# Fitting a minibinder to a WXG100 helical surface

The surface this binder covers is mostly helical, with aromatic and aliphatic side chains interspersed with glycines and charged residues. It belongs to a WXG100 family type VII secretion target from Rhodococcus triatomae.

Target sequence, possibly one domain of the protein: MRDNGGCEVGELNVSVDELIDASVSVENIANDIDGGVRAFAAEVDCLLSEWSGLSANQFEGSWVEWQDGASRVVEALRMSSGLLADGARSYASQDTATRENLGGIQGQL

Starting binder: MSALKSLKKLVKTQLKLMFLLLKLLKRYDPDVDVDELEEELKEKEEKAKSISELAEFIVELEEMMREILRIIKRKAQ

The predicted pose of the binder on its target:
Amino acid sequence: MRDNGGCEVGELNVSVDELIDASVSVENIANDIDGGVRAFAAEVDCLLSEWSGLSANQFEGSWVEWQDGASRVVEALRMSSGLLADGARSYASQDTATRENLGGIQGQL
Amino acid sequence: MSALKSLKKLVKTQLKLMFLLLKLLKRYDPDVDVDELEEELKEKEEKAKSISELAEFIVELEEMMREILRIIKRKAQ
Repeated sequence: MRDNGGCEVGELNVSVDELIDASVSVENIANDIDGGVRAFAAEVDCLLSEWSGLSANQFEGSWVEWQDGASRVVEALRMSSGLLADGARSYASQDTATRENLGGIQGQL
Repeated sequence: MSALKSLKKLVKTQLKLMFLLLKLLKRYDPDVDVDELEEELKEKEEKAKSISELAEFIVELEEMMREILRIIKRKAQ
């Protein structure tokens, strides 16, 4: 039995577990931003119902712009999370095939 | 647009909202040092480089903005 994989990618040195951890972390970030925006939107609606004038109009305009940007960021982060998860599955599949034949692991056991 | 670039842009837009709220807060609480708070927030923006750091700053800013709105609401009554 060869006790070192021999096929380990030293320069990349990225594990499936690290990719999964990154995917989960990015998804959690996206969810935190999404939830905060929704909670903040309720507070902003209340503010704008009682606030008027040039400053309120300026705030509302910036608020709409920010909400759009936040939505785009959440979408991009969720896409990145999915790509990291896909990468983890692909790396795990490739690593397994590299080490051993899929049908036989130990020909001399 | 990369997620990092998008997050940096979002933070800049969020700071615009924060600064508008601080000006509004000043009307209800004149003792607030708005200039010092704005300078401190700009320093935090400059220091946040990674996706995680930018996201943490966004969440921190959201929490601060909500607290400011609660203060304004209380003082406006």

The 77-residue minibinder meets the target with helices 1 and 3. Every structure and effect described here comes from a computed prediction of the interface, not from measurement.

## Step 1

What happens when the starting binder has leucine in place of Val59, phenylalanine in place of Glu62 and methionine in place of Ala76?

Predicted affinity rises, and all three edits are kept. Where glutamate met only target Gly36, phenylalanine also reaches Val37, Phe40 and Trp66, plausibly suiting this nonpolar patch. Leucine settles against target Asp32 and methionine finds target Trp51, so no edit earns sole credit.

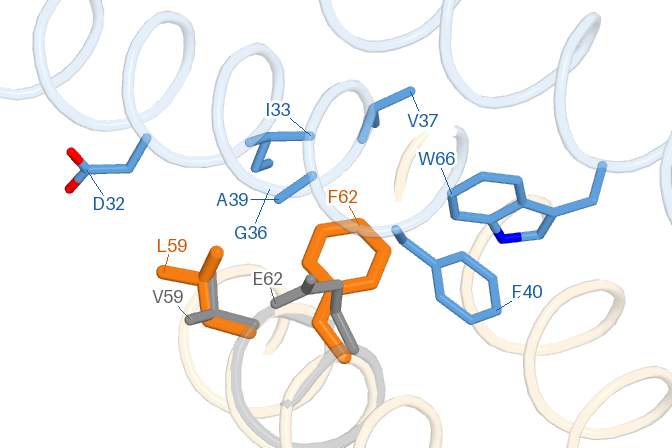
Phenylalanine in place of Glu62 and leucine in place of Val59 (old side chains gray, new orange), near target Asp32, Gly36, Phe40 and Trp66 (blue). In every panel, a dashed line is a polar contact in that particular model; the discussion ignores those that don't recur across predictions.

## Step 2

How does the binder fare with valine in place of Ala55 and lysine in place of Arg70?

The pair is computed to be unfavorable and is dropped. Valine presses closer to target Ile29 and Ile33, while lysine loses arginine's salt bridge to target Glu43. Crowding by valine is one possible cause.

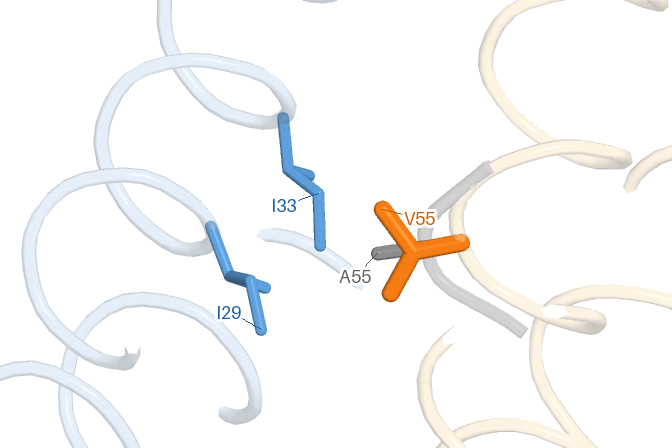
Valine in place of Ala55, beside target Ile29 and Ile33.

## Step 3

What follows from glycine in place of Leu17, methionine in place of Leu24, leucine in place of Ser50 and aspartate in place of Lys73?

Predicted affinity falls sharply, and the edits are discarded. The variant cannot be reliably placed on the target. Binder Leu17 had nestled among target Phe59, Ser62, Trp63 and Trp66, so glycine, which removes that side chain and destabilizes helices, is a likely contributor.

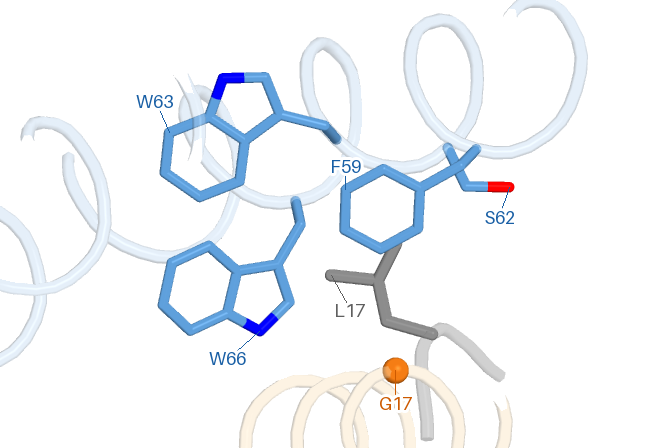
Glycine in place of Leu17, with target Phe59, Trp63 and Trp66.

## Step 4

What about tyrosine in place of Leu7, isoleucine in place of Leu17, glutamate in place of Ser50 and asparagine in place of Phe62?

This set is predicted to be very harmful and is dropped. No trustworthy binding arrangement emerges. Binder Leu17 and Phe62 both touched target Trp66, so reshaping one and making the other polar may undermine both contacting helices.

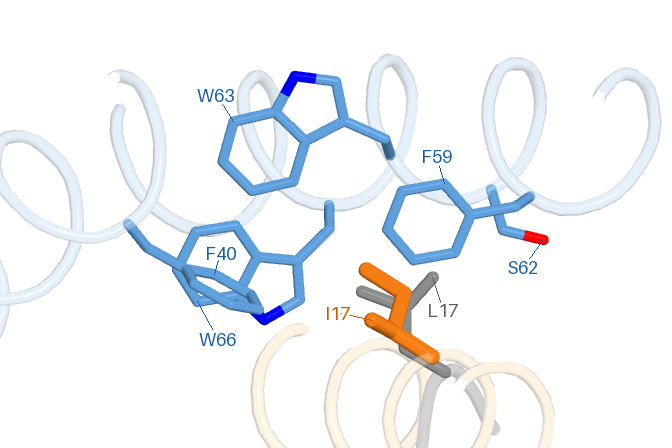
Isoleucine in place of Leu17, with target Phe40, Phe59 and Trp66.

## Step 5

What is the effect of asparagine in place of Gln14 and leucine in place of Ala55?

The variant comes out far behind in the prediction and is set aside. Asparagine still touches target Trp66. Alanine had grazed target Ile29 and Ile33, whereas leucine meets target Leu77, and binder Arg66 loses its salt bridge to target Glu43. The added bulk may shift the binder.

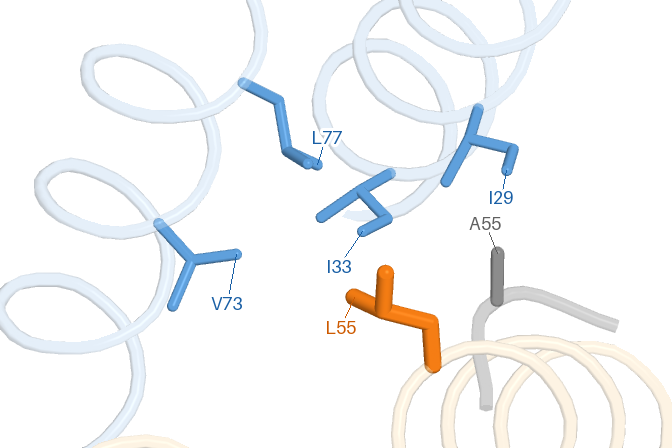
Leucine in place of Ala55, near target Ile29, Ile33 and Leu77.

## Step 6

Where do glycine in place of Leu10 and histidine in place of Leu21 lead?

They are computed to be strongly unfavorable, and neither stays. The variant's position is uncertain, but the leucines had covered target Trp66, Gly69, Ala70 and Val73 at one site and Phe59 at the other. Losing that nonpolar cover probably matters.

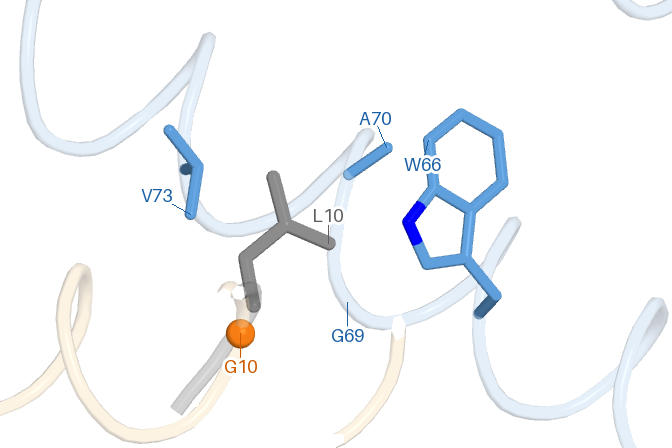
Glycine in place of Leu10, laid onto the earlier design's pose, with target Trp66, Gly69, Ala70 and Val73.

## Step 7

How do tyrosine in place of Ser6, tyrosine in place of Leu10 and histidine in place of Phe62 perform?

Predicted affinity falls, so the best design so far stands. Binder Tyr6 adds contact with target Arg72 and Ala76, and binder Tyr10 hydrogen-bonds to target Trp66. Histidine, however, trades target Phe40 for Ile33. Burying more polar rings may cost more than the new contacts repay.

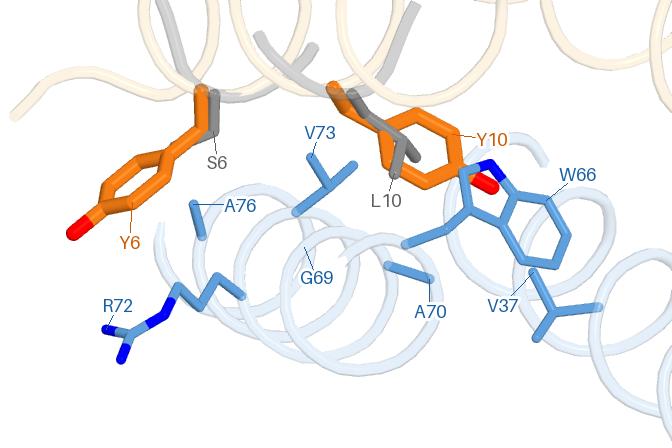
Tyrosine in place of both Leu10 and Ser6, near target Trp66, Arg72 and Val73.

## Step 8

What comes of isoleucine in place of Leu24 and tryptophan in place of Leu59?

The pair is predicted to be harmful and is discarded. Isoleucine retains contact with target Trp51. Tryptophan only skims target Asp32 and Gly36, where leucine rested against Asp32, suggesting a poor fit, though either edit could be responsible.

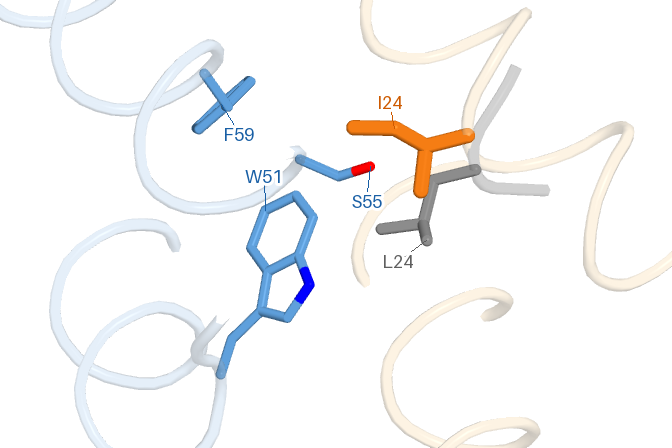
Isoleucine in place of Leu24, with target Trp51, Ser55 and Phe59.

## Step 9

What happens with valine in place of Leu7 and tyrosine in place of Arg70?

Predicted affinity is about level, and neither edit is adopted. Valine still meets target Val73, while tyrosine gives up the salt bridge to target Glu43. That bridge seems dispensable, which points toward binder Val55 as the trouble in step 2.

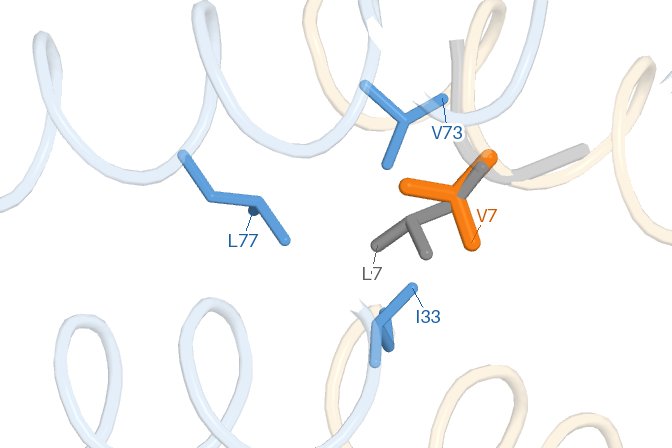
Valine in place of Leu7, near target Ile33, Val73 and Leu77.

## Step 10

How does the design respond to tyrosine in place of Leu21, leucine in place of Phe62 and tyrosine in place of Arg66?

It comes out far behind in the prediction and is abandoned. The old side chains engaged target Phe59, the patch around Gly36, and Glu43, respectively. Without a dependable model of the new complex, contacts cannot show which change matters.

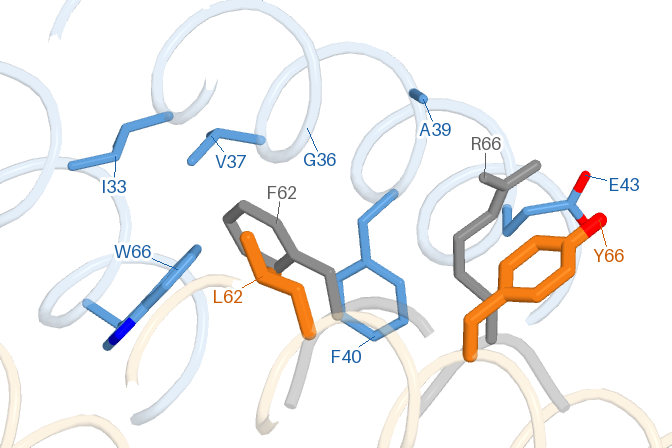
Leucine in place of Phe62 and tyrosine in place of Arg66, with target Gly36, Phe40 and Glu43.

## Step 11

What results from glutamate in place of Ser6 and isoleucine in place of Thr13?

The pair is predicted to be helpful and joins the best design so far. Glutamate keeps serine's contact with target Val73 and adds a salt bridge to target Arg72. Isoleucine extends from target Glu65 to Trp66. Charge pairing and nonpolar contact could each contribute.

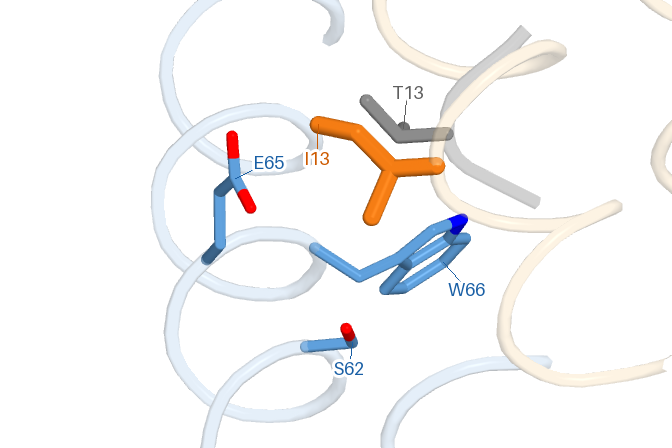
Isoleucine in place of Thr13, beside target Ser62, Glu65 and Trp66.

## Step 12

What about threonine back in place of Ile13, with methionine in place of Leu24?

These edits are predicted to be harmless but bring no gain, and are not kept. Threonine here touches both target Glu65 and Trp66, and methionine stays against target Trp51. Binder Ile13 therefore appears replaceable.

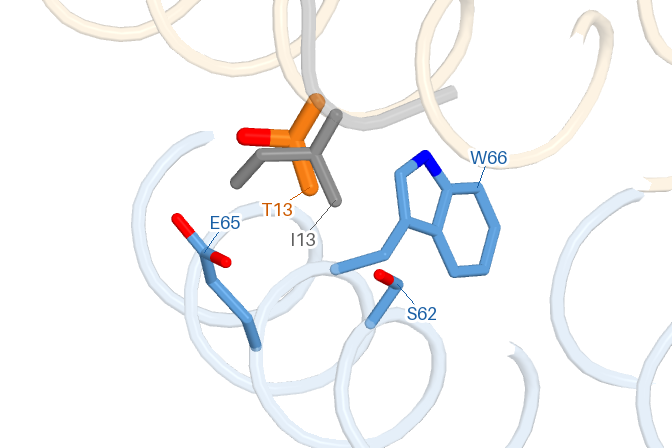
Threonine in place of Ile13, beside target Ser62, Glu65 and Trp66.

## Step 13

How do leucine in place of Ala3 and valine in place of Leu69 fare?

They come out ahead in the prediction and are carried forward. Leucine lies against target Val73 and Leu77, where alanine met Ala76 and Leu77, perhaps covering this nonpolar area more fully. Valine preserves contact with target Phe40, Glu43 and Leu47. The salt bridge to target Glu43 passes from binder Arg66 to Arg70.

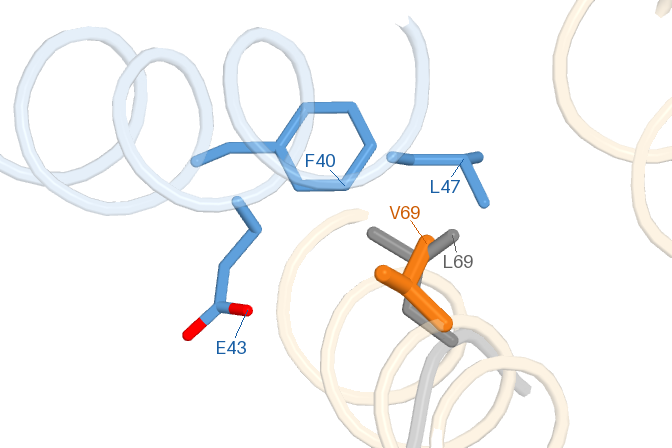
Valine in place of Leu69, with target Phe40, Glu43 and Leu47.

## Step 14

What follows from isoleucine in place of Leu24 and lysine in place of Arg66?

Predicted affinity falls, and both are dropped. Lysine adds target Ala39 and Glu43 to arginine's contact with Phe40, and isoleucine keeps target Trp51, so these contacts do not explain the decline. The same isoleucine appeared in step 8, hinting that branching near the backbone suits this helical position poorly.

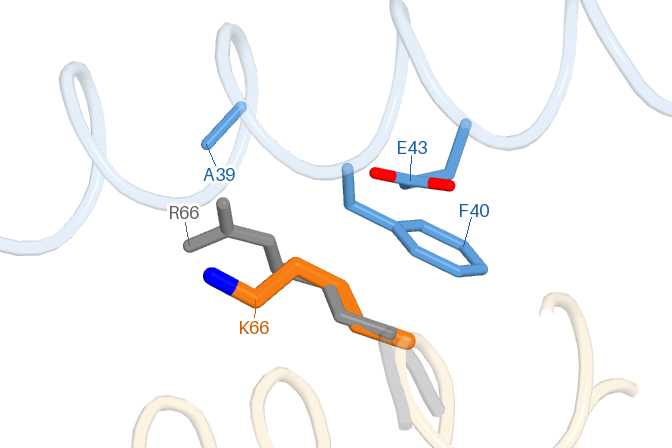
Lysine in place of Arg66, near target Ala39, Phe40 and Glu43.

## Step 15

What happens with tryptophan in place of Leu10, asparagine in place of Gln14, lysine in place of Arg66 and arginine in place of Lys73?

The combination is computed to be favorable and becomes the best design so far. Tryptophan keeps leucine's partners, reaches target Ile33 and Val37, and hydrogen-bonds to the backbone of target Trp66. Its broad ring plausibly uses the room beside target Gly69 and Ala70.

Asparagine adds a hydrogen bond to target Trp66, and lysine again spans target Ala39, Phe40 and Glu43. Arginine gains target Leu47 and pairs with target Glu50 instead of Glu43. No edit's share is isolated.

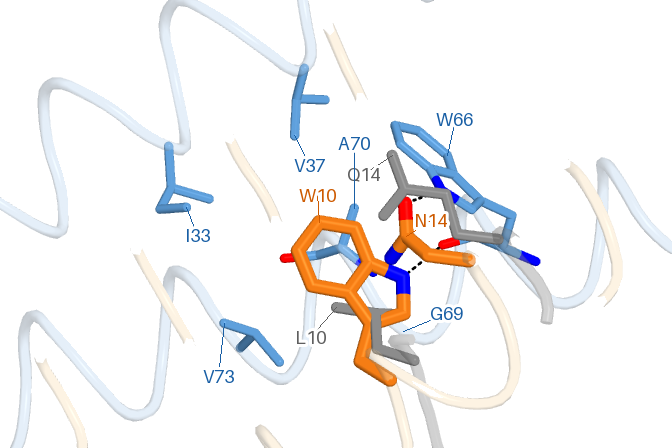
Tryptophan in place of Leu10 and asparagine in place of Gln14, with target Ile33, Val37 and Trp66.

## Step 16

Where do phenylalanine in place of Leu3, aspartate in place of Lys16, isoleucine in place of Leu20 and glutamate in place of Leu59 lead?

The set is predicted to be harmful and is discarded. Phenylalanine adds target Val73, and isoleucine retains target Gln58 and Phe59. Aspartate, though, loses the salt bridge to target Glu65, while glutamate leaves target Ile33 and merely brushes Asp32. Repulsion between acids is a reasonable explanation.

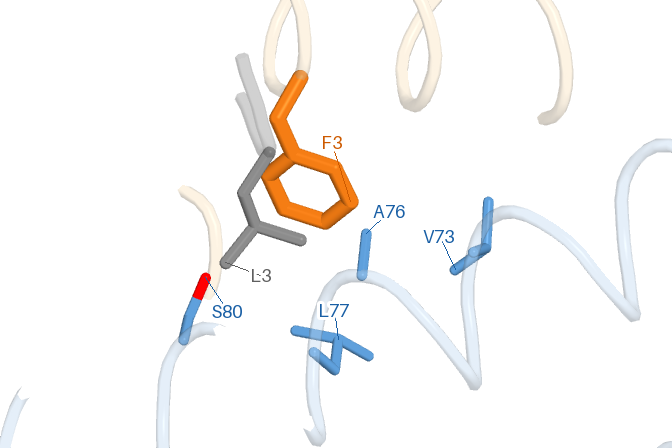
Phenylalanine in place of Leu3, near target Val73, Ala76 and Leu77.

## Step 17

What is the effect of phenylalanine in place of Trp10 and alanine in place of Leu20?

Predicted affinity hardly moves, and the best design so far stays. Phenylalanine covers target Trp66, Gly69, Ala70 and Val73 but loses Ile33, Val37 and the hydrogen bond. Alanine largely withdraws from target Gln58 and Phe59. The lost contacts appear nonessential here.

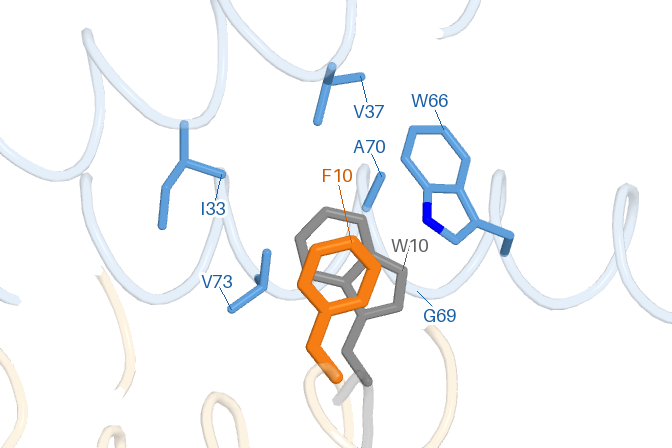
Phenylalanine in place of Trp10, with target Trp66, Gly69 and Val73.

## Step 18

What comes of histidine in place of Leu21, histidine in place of Arg27, leucine in place of Met65 and serine in place of Gln77?

Predicted affinity falls steeply, and none is kept. Binder His21 and Leu65 still touch target Phe59 and Phe40, respectively, but His27 loses the hydrogen bond to target Ser55, and serine loses a faint contact with target Glu50. As in steps 6 and 10, a more polar residue replaces binder Leu21, making that change a suspect.

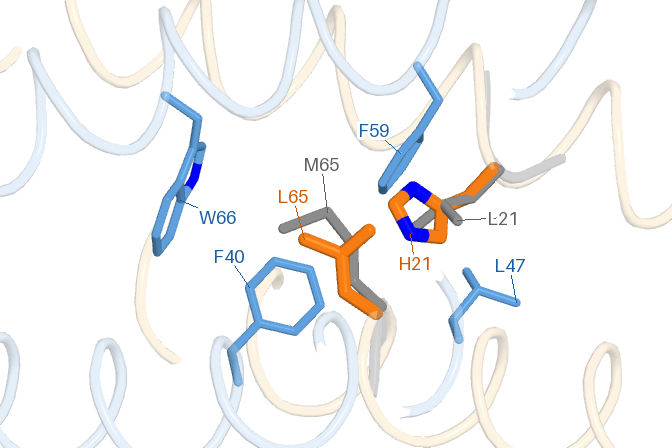
Histidine in place of Leu21 and leucine in place of Met65, near target Phe40 and Phe59.

## Step 19

How does the binder fare with tyrosine in place of Glu6 and alanine in place of Met76?

The pair is computed to be roughly neutral and is not adopted. Tyrosine rests against target Arg72, which glutamate by now only grazes, while alanine gives up target Leu47 and Trp51. Either both effects are small or they cancel.

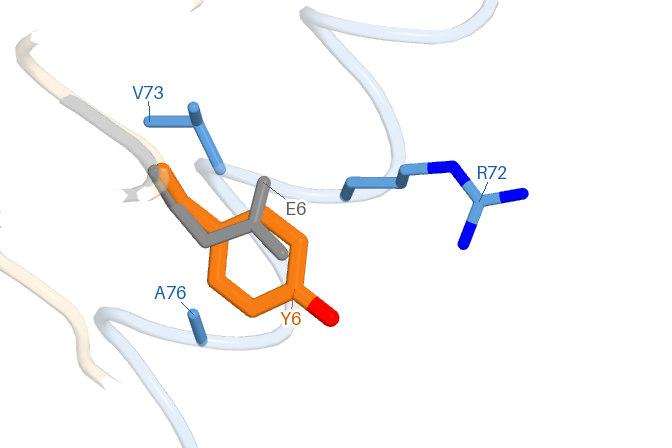
Tyrosine in place of Glu6, beside target Arg72, Val73 and Ala76.

## What this target wants

The overall best design comes from step 15 and is far ahead of the start in the prediction.

Final sequence: MSLLKELKKWVKINLKLMFLLLKLLKRYDPDVDVDELEEELKEKEEKAKSISELAEFILELFEMMKEIVRIIRRKMQ

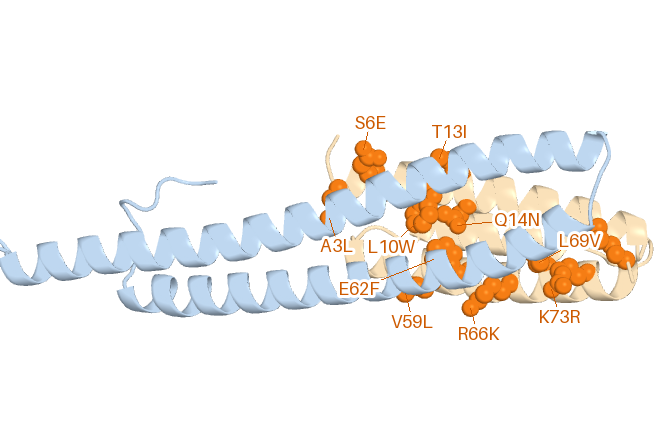
The whole final complex, with the target pale blue, the binder pale orange and side chains that differ from the start as orange spheres.

The predictions favor a nonpolar face built from both contacting helices, although grouped edits make each position's role an inference. On binder helix 1, they favor tryptophan or phenylalanine at position 10 over target Gly69 and Ala70, and leucines at 17 and 21 against the target's aromatic rings. Binder Leu3 and Leu7 extend this face, while leucine or methionine at 24 covers target Trp51.

On helix 3, the favored design sets Phe62 over target Gly36, Val37 and Trp66, supported by binder Leu59, Met65 and Val69. Its polar contacts include binder Asn14 with target Trp66, binder Lys16 with target Glu65, binder Arg27 with target Ser55, and binder Arg73 with target Glu50.

The predictions argue against glycine at binder positions 10 and 17, polar rings at 21, isoleucine at 24, enlarging Ala55, replacing Phe62 with smaller or more polar residues, and placing acids opposite target Asp32 or Glu65.